# Nanobody mutations against a DUF4275 protein

The target is a DUF4275 family protein from an unclassified Exiguobacterium, and the sequence may be just one domain of it.

Target sequence: MEQLIRQLTFKRVGVTLVESGGRLLRERWRNTFLDEGRQVRPFLWEQLLESDVKGTKADDAFNRAKTWKCYLFFESSTDIAILDFSQSKLVKRSDFVVWESEYADLYIVDEHMTWTYVVPHEQEYGPYFIKRIKGEPK

The binder is a 117-residue nanobody (VHH), numbered sequentially along its chain rather than by an antibody scheme.

Starting nanobody: QVQLQESGGGLVQAGGSLRLSCAASGSGSSLDNMGWYRQAPGKQRELVAVISDGFKLYADSVKGRFTISRDNAKNTVYLQMDSLRPEDTAVYYCNARLSGPGNEPYWGQGTQVTVSS

Here is the predicted structure of the unmutated complex.
């Protein structure tokens, strides 16, 4: 996690660690953003609905949508963070790329999970940005 | 160097209410976040609620029944627990993190909450 914190701090993103929230956020995310037909895939990001908002378009959409505070969680780690973008520079995928496998697949959501920004560890995939309308069925 | 002291636990009937308090002392610097965790016998400690600068996260099992709040002037976090159920029975631990490098964690000693049917 130290590498990720340094990268985000360089972009003036506030980072507040929270113990043991990962299972909670992964379950909420699963219930909000997954394509039920893809639930057999090994990674959460592989189970997403197909979206045209990927790559640099996803970075742009995220920079427009990011709020004062967001949740950050991971595929494998139970660690989470609260991110504060109120004074941040614009961010992009490379700001979230780390060598530690526990933190290499990451997910960002707003408080109410109306959108998600997703950074897979595999460079040929993503990043993805998905916006959900409140109450919209999958 | 930071000490956290929980209070407000006890025995209560199902459907009742309790209010937990946790006061932080020994730090002149602001705490970054404060929160509540709980551990039932034979289970792992789990997140109940955390508050950071008014931004809140609740466990699904307590959302709508519990309310976290903070008095920054007193460095005190509160947990209002309403509609209590036997499954809420646990030792409740206060957690806080200092502002600055490392986000160093501190834990209280815990307060017992027992909810009888």
């Amino acid at each position: 996690m130290e590498q990720l914190i340094r990268q985000l701090t360089f972009k003036r993103v506030g980072v507040t660690l929270v113990e043991s929230g990962g299972r909670l956020l992964r379950e909420r995310w699963r219930n909000t953003f997954l394509d039920e037909g893809r639930q057999v895939r090994p990674f959460l990001w592989e189970q997403l609905l197909e979206s045209d908002v990927k790559g640099t378009k996803a970075d742009d959409a995220f920079n427009r949508a990011k709020t004062w505070k967001c949740y950050l969680f991971f595929e494998s780690s139970t660690d989470i963070a609260i991110l504060d973008f109120s004074q941040s520079k614009l961010v992009k995928r490379s700001d979230f790329v780390v060598w530690e496998s526990e933190y290499a697949d990451l997910y960002i959501v707003d408080e109410h999970m109306t959108w998600t920004y997703v950074v897979p560890h595999e460079q040929e995939y993503g990043p993805y940005f998905i916006k959900r309308i409140k109450g919209e069925p999958k | 160097q930071v000490q956290l002291q929980e209070s407000g636990g006890g025995l209560v009937q199902a459907g009742g209410s309790l209010r937990l308090s946790c006061a932080a002392s020994g730090s002149g610097s602001s705490l970054d976040n404060m929160g509540w965790y709980r551990q039932a016998p034979g289970k792992q400690r789990e997140l109940v609620a955390v508050i950071s600068d008014g931004f809140k996260l609740y466990a699904d099992s307590v959302k709508g029944r519990f309310t976290i709040s903070r008095d920054n002037a007193k460095n005190t976090v509160y947990l209002q627990m309403d509609s209590l159920r036997p499954e809420d029975t646990a030792v409740y631990y206060c957690n806080a993190r200092l502002s600055g490098p490392g986000n160093e964690p501190y834990w209280g000693q815990g307060t017992q909450v027992t909810v009888s049917s």

The site on the target includes the strand from G14 to V18, the loop residue E19, and further strand residues such as K69, Y71 and I82. Helices contribute as well, one carrying E2 and I5 and another L24, L25 and R28.

Each candidate is made from the best design so far, the incumbent, and compared with it. All mutations are in the binder. The structures and binding effects come from computation, not from experiment.

## 1. What does Y58V+P101Y do in CDR2 and CDR3?

Result: The pair is predicted to boost binding and becomes the incumbent. Position 58 hydrogen-bonds to target R28 through its backbone, so valine keeps that bond. P101 has no steady contact, whereas tyrosine reaches target I5. Binder D53 also gains contact with target W68, and binder K56 a backbone bond to target E111. The added contacts may explain the gain, but neither mutation can be credited alone.

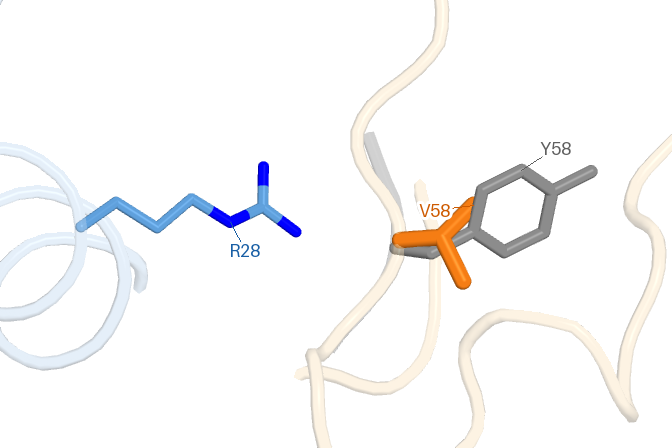
Y58V near target R28, with the old side chain in gray, the new one in orange and target residues in blue. Here and below, any dashes link polar atoms that lie close in one sampled model; the discussion ignores those that don't recur across predictions.

## 2. How does S52F fare in CDR2?

Result: Computed binding goes down sharply. The incumbent's S52 hydrogen-bonds to target K69, and with phenylalanine no reliable binding arrangement emerges. The ring has no hydroxyl and is probably too large for the space.

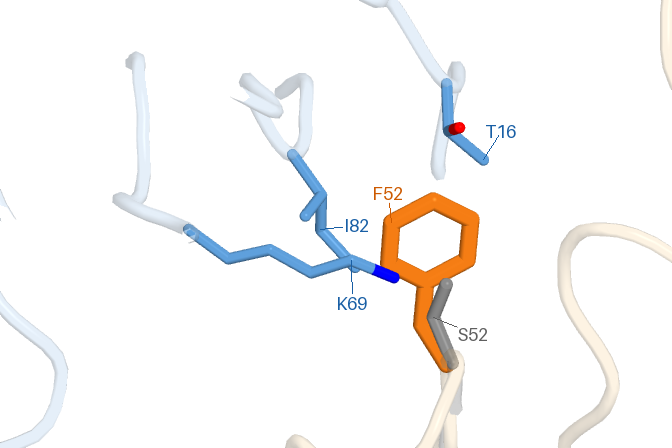
S52F overlaid on the incumbent's pose, with target T16, K69 and I82.

## 3. What comes of N33H+V58D in CDR1 and CDR2?

Result: This candidate is a poorer predicted binder. Histidine still rests against target T16 but loses the hydrogen bond from N33 to the backbone of target L17. D58 keeps the backbone bond to target R28 without adding a salt bridge. Either mutation could be responsible.

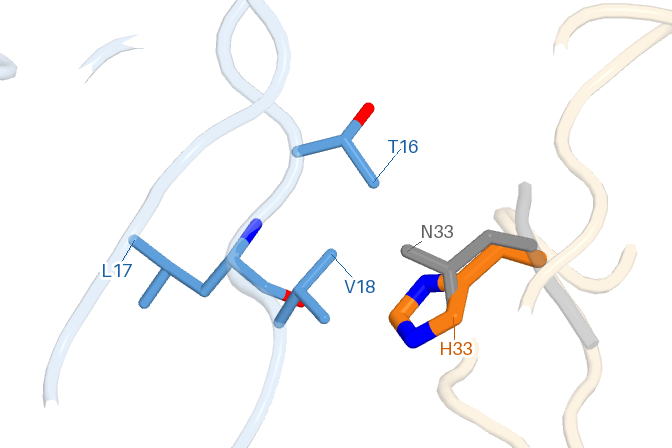
N33H beside target T16, L17 and V18.

## 4. What is the effect of V50G+L57T in CDR2?

Result: The pair is computed to be highly unfavorable, and the binder cannot be placed with confidence. In the incumbent, V50 lies against target V18, and L57 against target L24 and Y71. Glycine has no side chain and threonine is shorter and more polar, so both probably leave hydrophobic surface uncovered.

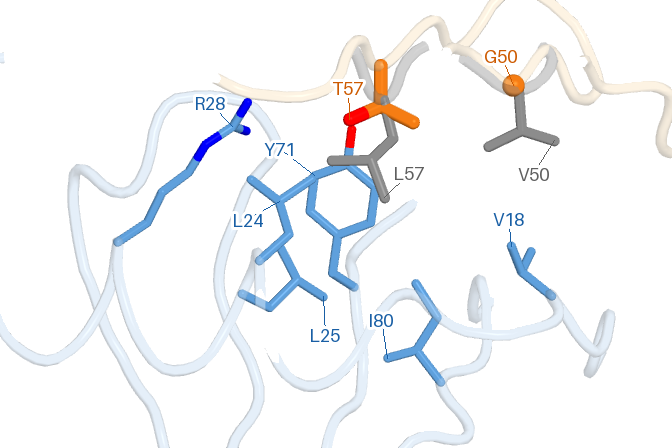
V50G+L57T overlaid on the incumbent's pose, with target V18, L24 and Y71.

## 5. What happens with F55N in CDR2?

Result: F55N is predicted to diminish binding greatly. The incumbent's ring touches target W68, K69, C70, Y71, I82 and E111, while the asparagine version has no dependable pose. A small amide presumably cannot cover so broad a patch.

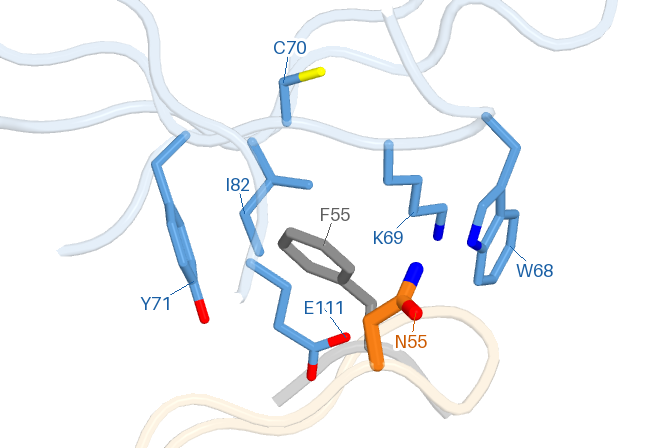
F55N overlaid on the incumbent's pose, with target W68, K69, Y71 and I82.

## 6. How does N33V in CDR1 compare?

Result: Computed binding goes up, and N33V joins the incumbent. Valine keeps the contact with target T16 and gives up the hydrogen bond to the L17 backbone, so that bond is dispensable. The contacts do not directly explain the gain, though a compact nonpolar side chain may suit a spot near target V18 and I82.

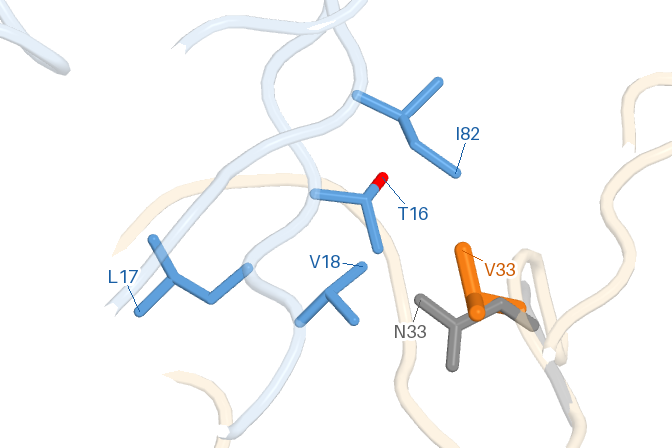
N33V among target T16, L17, V18 and I82.

## 7. What does F55Y+L98R do in CDR2 and CDR3?

Result: This is a better predicted binder, and both mutations are carried forward. Tyrosine keeps the ring against target K69, Y71 and E111, adding T67 while leaving W68, C70 and I82. Position 98 only grazes target T16, as either leucine or arginine.

Binder S52 now meets target I82 and binder D53 meets target K69, although binder D32 comes close to the like-charged target D84. A slight resettling of CDR2 may help, but the two mutations' effects cannot be separated.

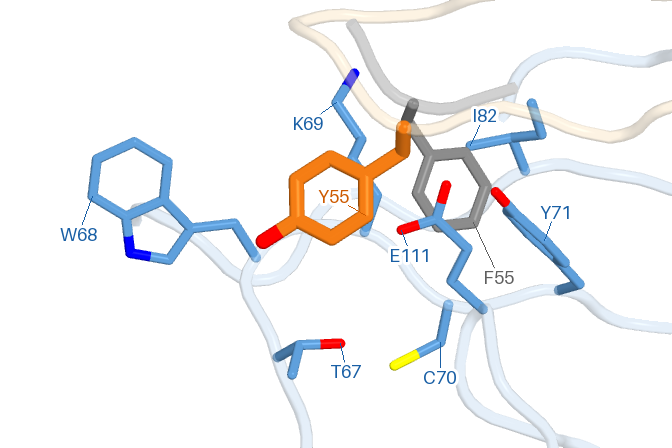
F55Y with target T67, K69, Y71 and E111.

## 8. What follows from D53G+R97I in CDR2 and CDR3?

Result: Predicted binding falls steeply, and no trustworthy complex is found. In the incumbent, D53 forms a salt bridge with target K69, while R97 forms one with target E19 and lies along T16 and L17. Losing both charge pairs probably outweighs any relief of repulsion between D53 and target D84.

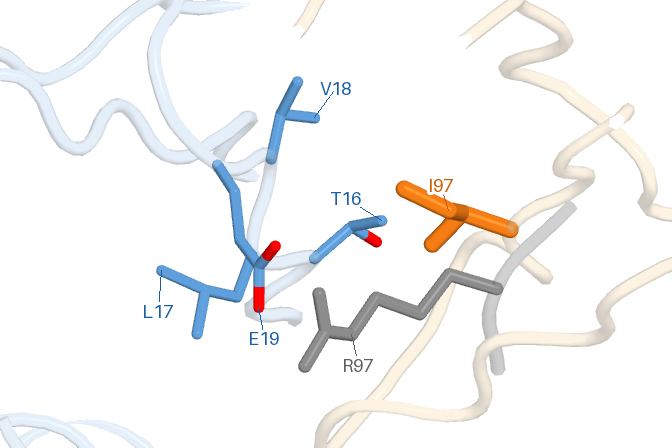
R97I near target T16, L17 and E19.

## 9. How do the CDR2 neighbors G54L+Y55M fare?

Result: Together they are computed to be strongly unfavorable, leaving the binder's position uncertain. G54 only brushes target E111, but glycine may permit a backbone turn that leucine resists. Methionine also replaces the flat ring lying on target K69 and Y71 with a flexible chain. Either change could unsettle the loop.

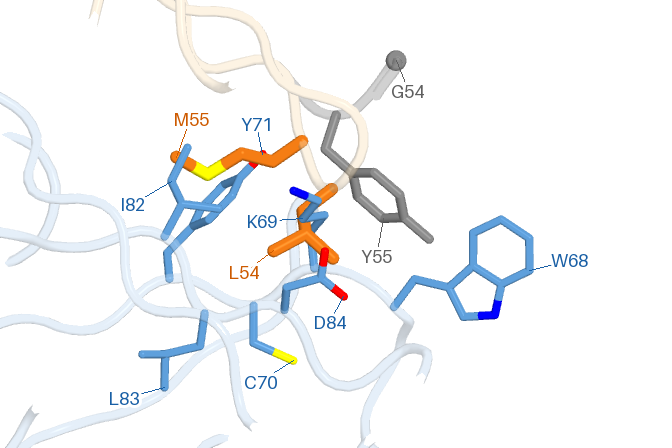
G54L+Y55M overlaid on the incumbent's pose, with target K69, Y71 and I82.

## 10. What does D32S+V58Y do in CDR1 and CDR2?

Result: The candidate is a far poorer predicted binder, with no convincing pose. D32 hydrogen-bonds to target T16 and forms a salt bridge with target K69, which neutral serine cannot do. Tyrosine at 58 allowed the backbone bond to target R28 in the starting design, so suspicion falls more on D32S, without proof.

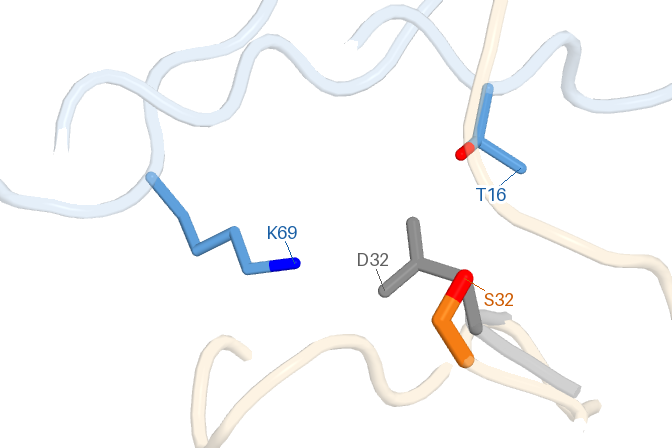
D32S overlaid on the incumbent's pose, with target T16 and K69.

## 11. What is the effect of Y101N in CDR3?

Result: Computed binding is about unchanged, and the incumbent stays. Asparagine keeps the contact with target I5 but loses tyrosine's packing and hydrogen bond with target E2. Meanwhile, binder R97 gains a bond to the backbone of target L17. That may compensate, or E2 may matter little.

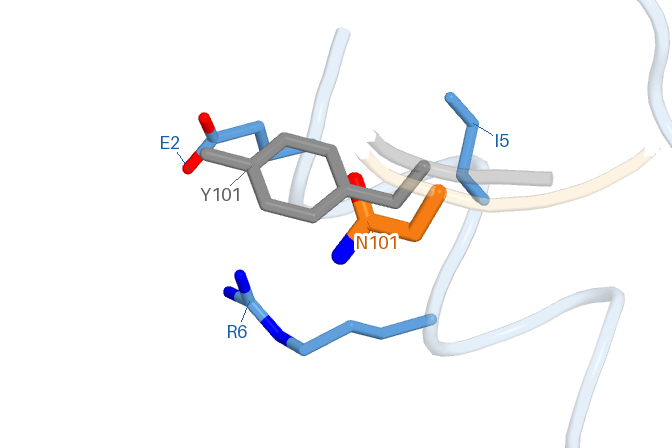
Y101N beside target E2, I5 and R6.

## 12. What happens with L57A+G100E in CDR2 and CDR3?

Result: The pair is predicted to diminish binding severely, and no clear docking position remains. Alanine is probably too short to cover target L24 and L25 as leucine does. G100 bonds backbone to backbone with target V15, where a charged side chain might interfere. Their separate costs are unknown.

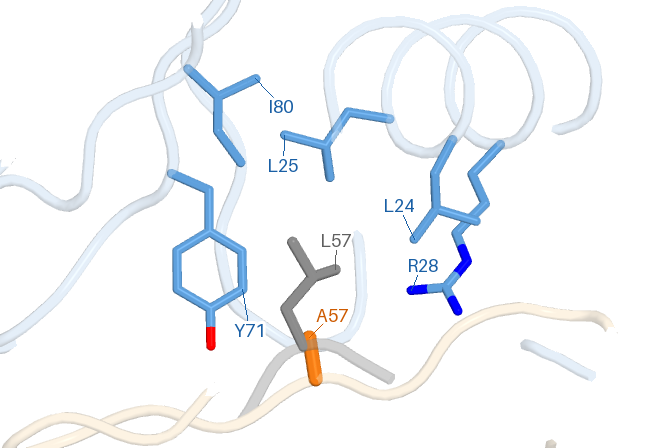
L57A overlaid on the incumbent's pose, with target L24, L25 and Y71.

## 13. How does V58E+G100N in CDR2 and CDR3 compare?

Result: Predicted binding holds roughly level, so neither mutation is kept. E58 retains the backbone bond to target R28, with no salt bridge. N100 preserves the backbone pairing with target V15, touches G14, and adds hydrogen bonds to T9 and the backbones of V13 and V15.

Binder Y101 gains packing on target T9 but loses it on E2. Binder R97 leaves target T16, and binder S99 loses its bond to target V15. These gains and losses seem to cancel.

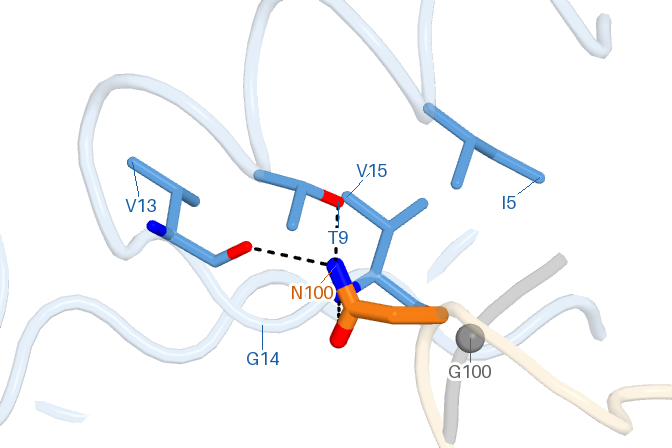
G100N with target T9, V13, G14 and V15.

## 14. What comes of D32W+R97H in CDR1 and CDR3?

Result: Computed binding goes down a long way, and the complex cannot be modelled reliably. Tryptophan is bulky and cannot replace the salt bridge from D32 to target K69. Histidine is shorter than arginine and mostly neutral, so the bridge to target E19 is probably lost too.

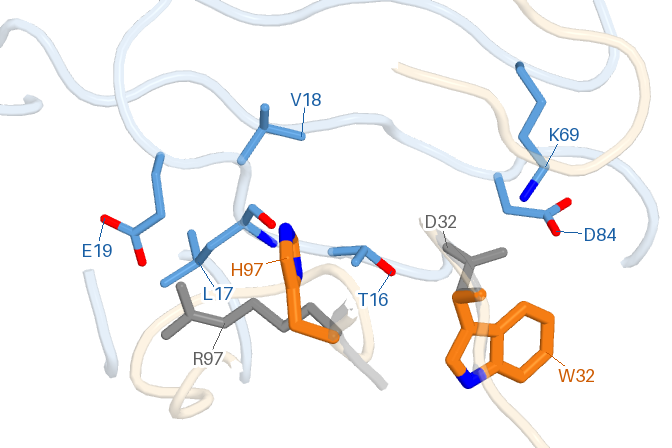
D32W+R97H overlaid on the incumbent's pose, with target T16, E19 and K69.

## 15. What does V33S+R97Y do in CDR1 and CDR3?

Result: This combination is computed to be very unfavorable and yields no credible pose. In the current incumbent, V33 nestles against target T16, V18 and I82, a largely nonpolar patch that serine probably fills poorly. Tyrosine at 97 offers no charge for target E19. Either loss may be the cause.

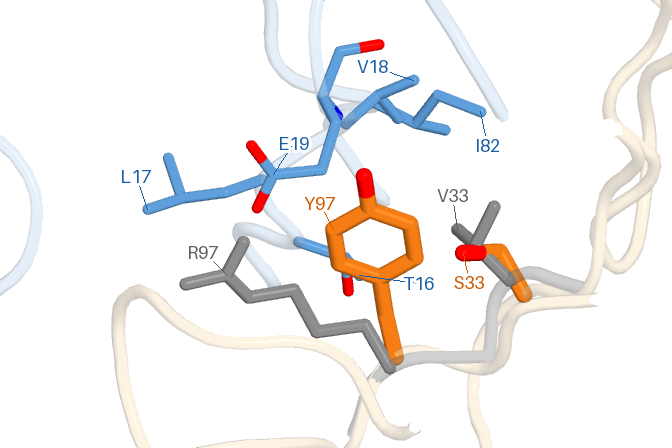
V33S+R97Y overlaid on the incumbent's pose, with target T16, V18, E19 and I82.

## 16. How does R97K+Y101P fare in CDR3?

Result: It is a much poorer predicted binder. Lysine keeps the positive charge, yet makes only glancing contact with target L17, losing the T16 contact and the E19 salt bridge. Proline touches target I5 but not E2. Since Y101N loses E2 at little cost, arginine's reach may be what is missed, though proline could also distort the loop.

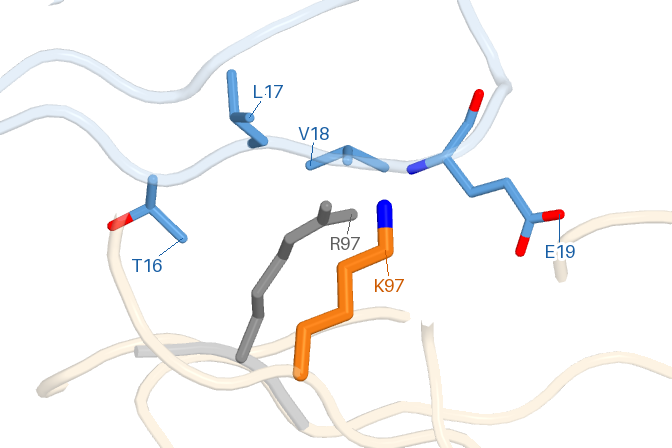
R97K near target T16, L17 and E19.

## 17. What is the effect of S99F in CDR3?

Result: S99F is predicted to diminish binding drastically, with no well-defined complex. Serine hydrogen-bonds to the backbone of target V15. Candidate 13 loses that bond with little net change, so crowding by the ring may matter more than the missing hydroxyl.

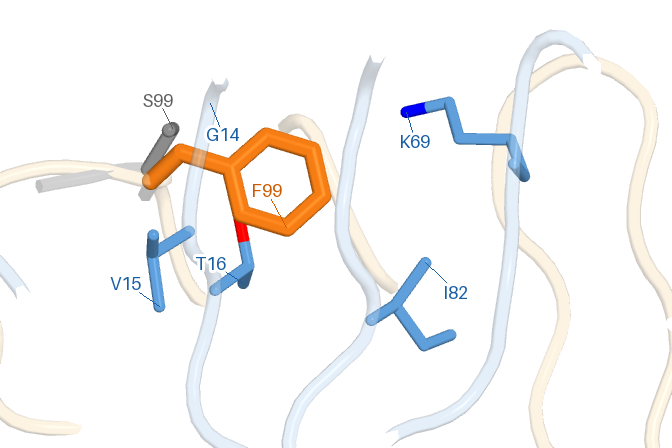
S99F overlaid on the incumbent's pose, with target G14, V15 and T16.

## 18. What happens with S52V in CDR2?

Result: Computed binding goes down heavily, and the binder's placement becomes unreliable. S52 hydrogen-bonds to target K69 and sits against target I82. Valine is only modestly larger, but it is branched and lacks the hydroxyl. Taken with S52F, this suggests a tight spot that needs a small polar residue.

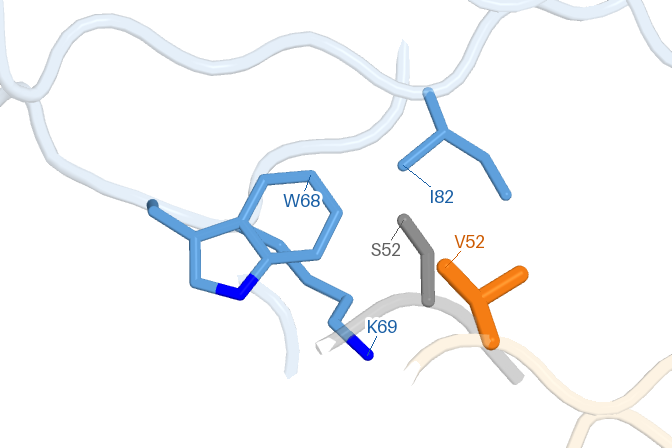
S52V beside target W68, K69 and I82.

## What this target wants from a binder

The best design is candidate 7, carrying N33V+F55Y+Y58V+L98R+P101Y. It is a far better predicted binder than the start, and its interface is modelled with confidence.

Final nanobody: QVQLQESGGGLVQAGGSLRLSCAASGSGSSLDVMGWYRQAPGKQRELVAVISDGYKLVADSVKGRFTISRDNAKNTVYLQMDSLRPEDTAVYYCNARRSGYGNEPYWGQGTQVTVSS

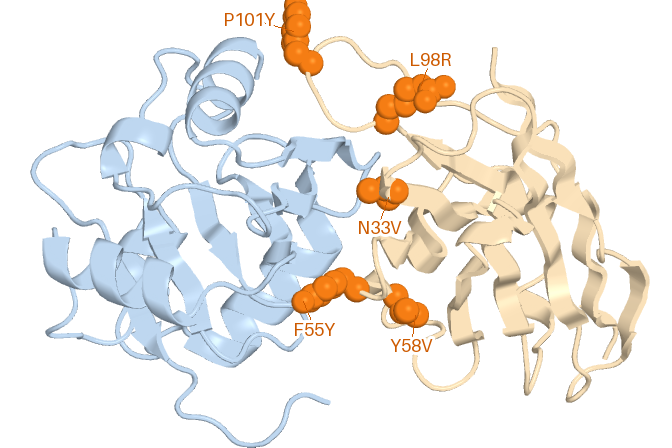
The final complex, with the target in pale blue, the binder in pale orange and side chains that differ from the start as orange spheres.

The predictions favor an aromatic ring at binder position 55, against target K69 and Y71, and a compact nonpolar residue at 33, over target T16, V18 and I82. They favor small, hydroxyl-bearing serine at 52 and 99. Single mutations support these preferences.

Evidence from paired mutations is less direct. It favors keeping binder V50 on target V18 and binder L57 on target L24 and L25. It also favors complementary charges: binder D32 and D53 for target K69, and arginine at 97 for target E19. The framework contacts, including binder Y37 and W107 on target E19 and binder D60 with target R28, remain untested.

Binder positions 58 and 100 can vary while keeping their backbone bonds, and 101 accepts asparagine as well as tyrosine, although extra hydrogen bonds do not guarantee a predicted gain. The predictions argue against bulky nonpolar residues at 52 or 99, losing the ring at 55, trimming the hydrophobic contacts, and replacing R97, even with lysine.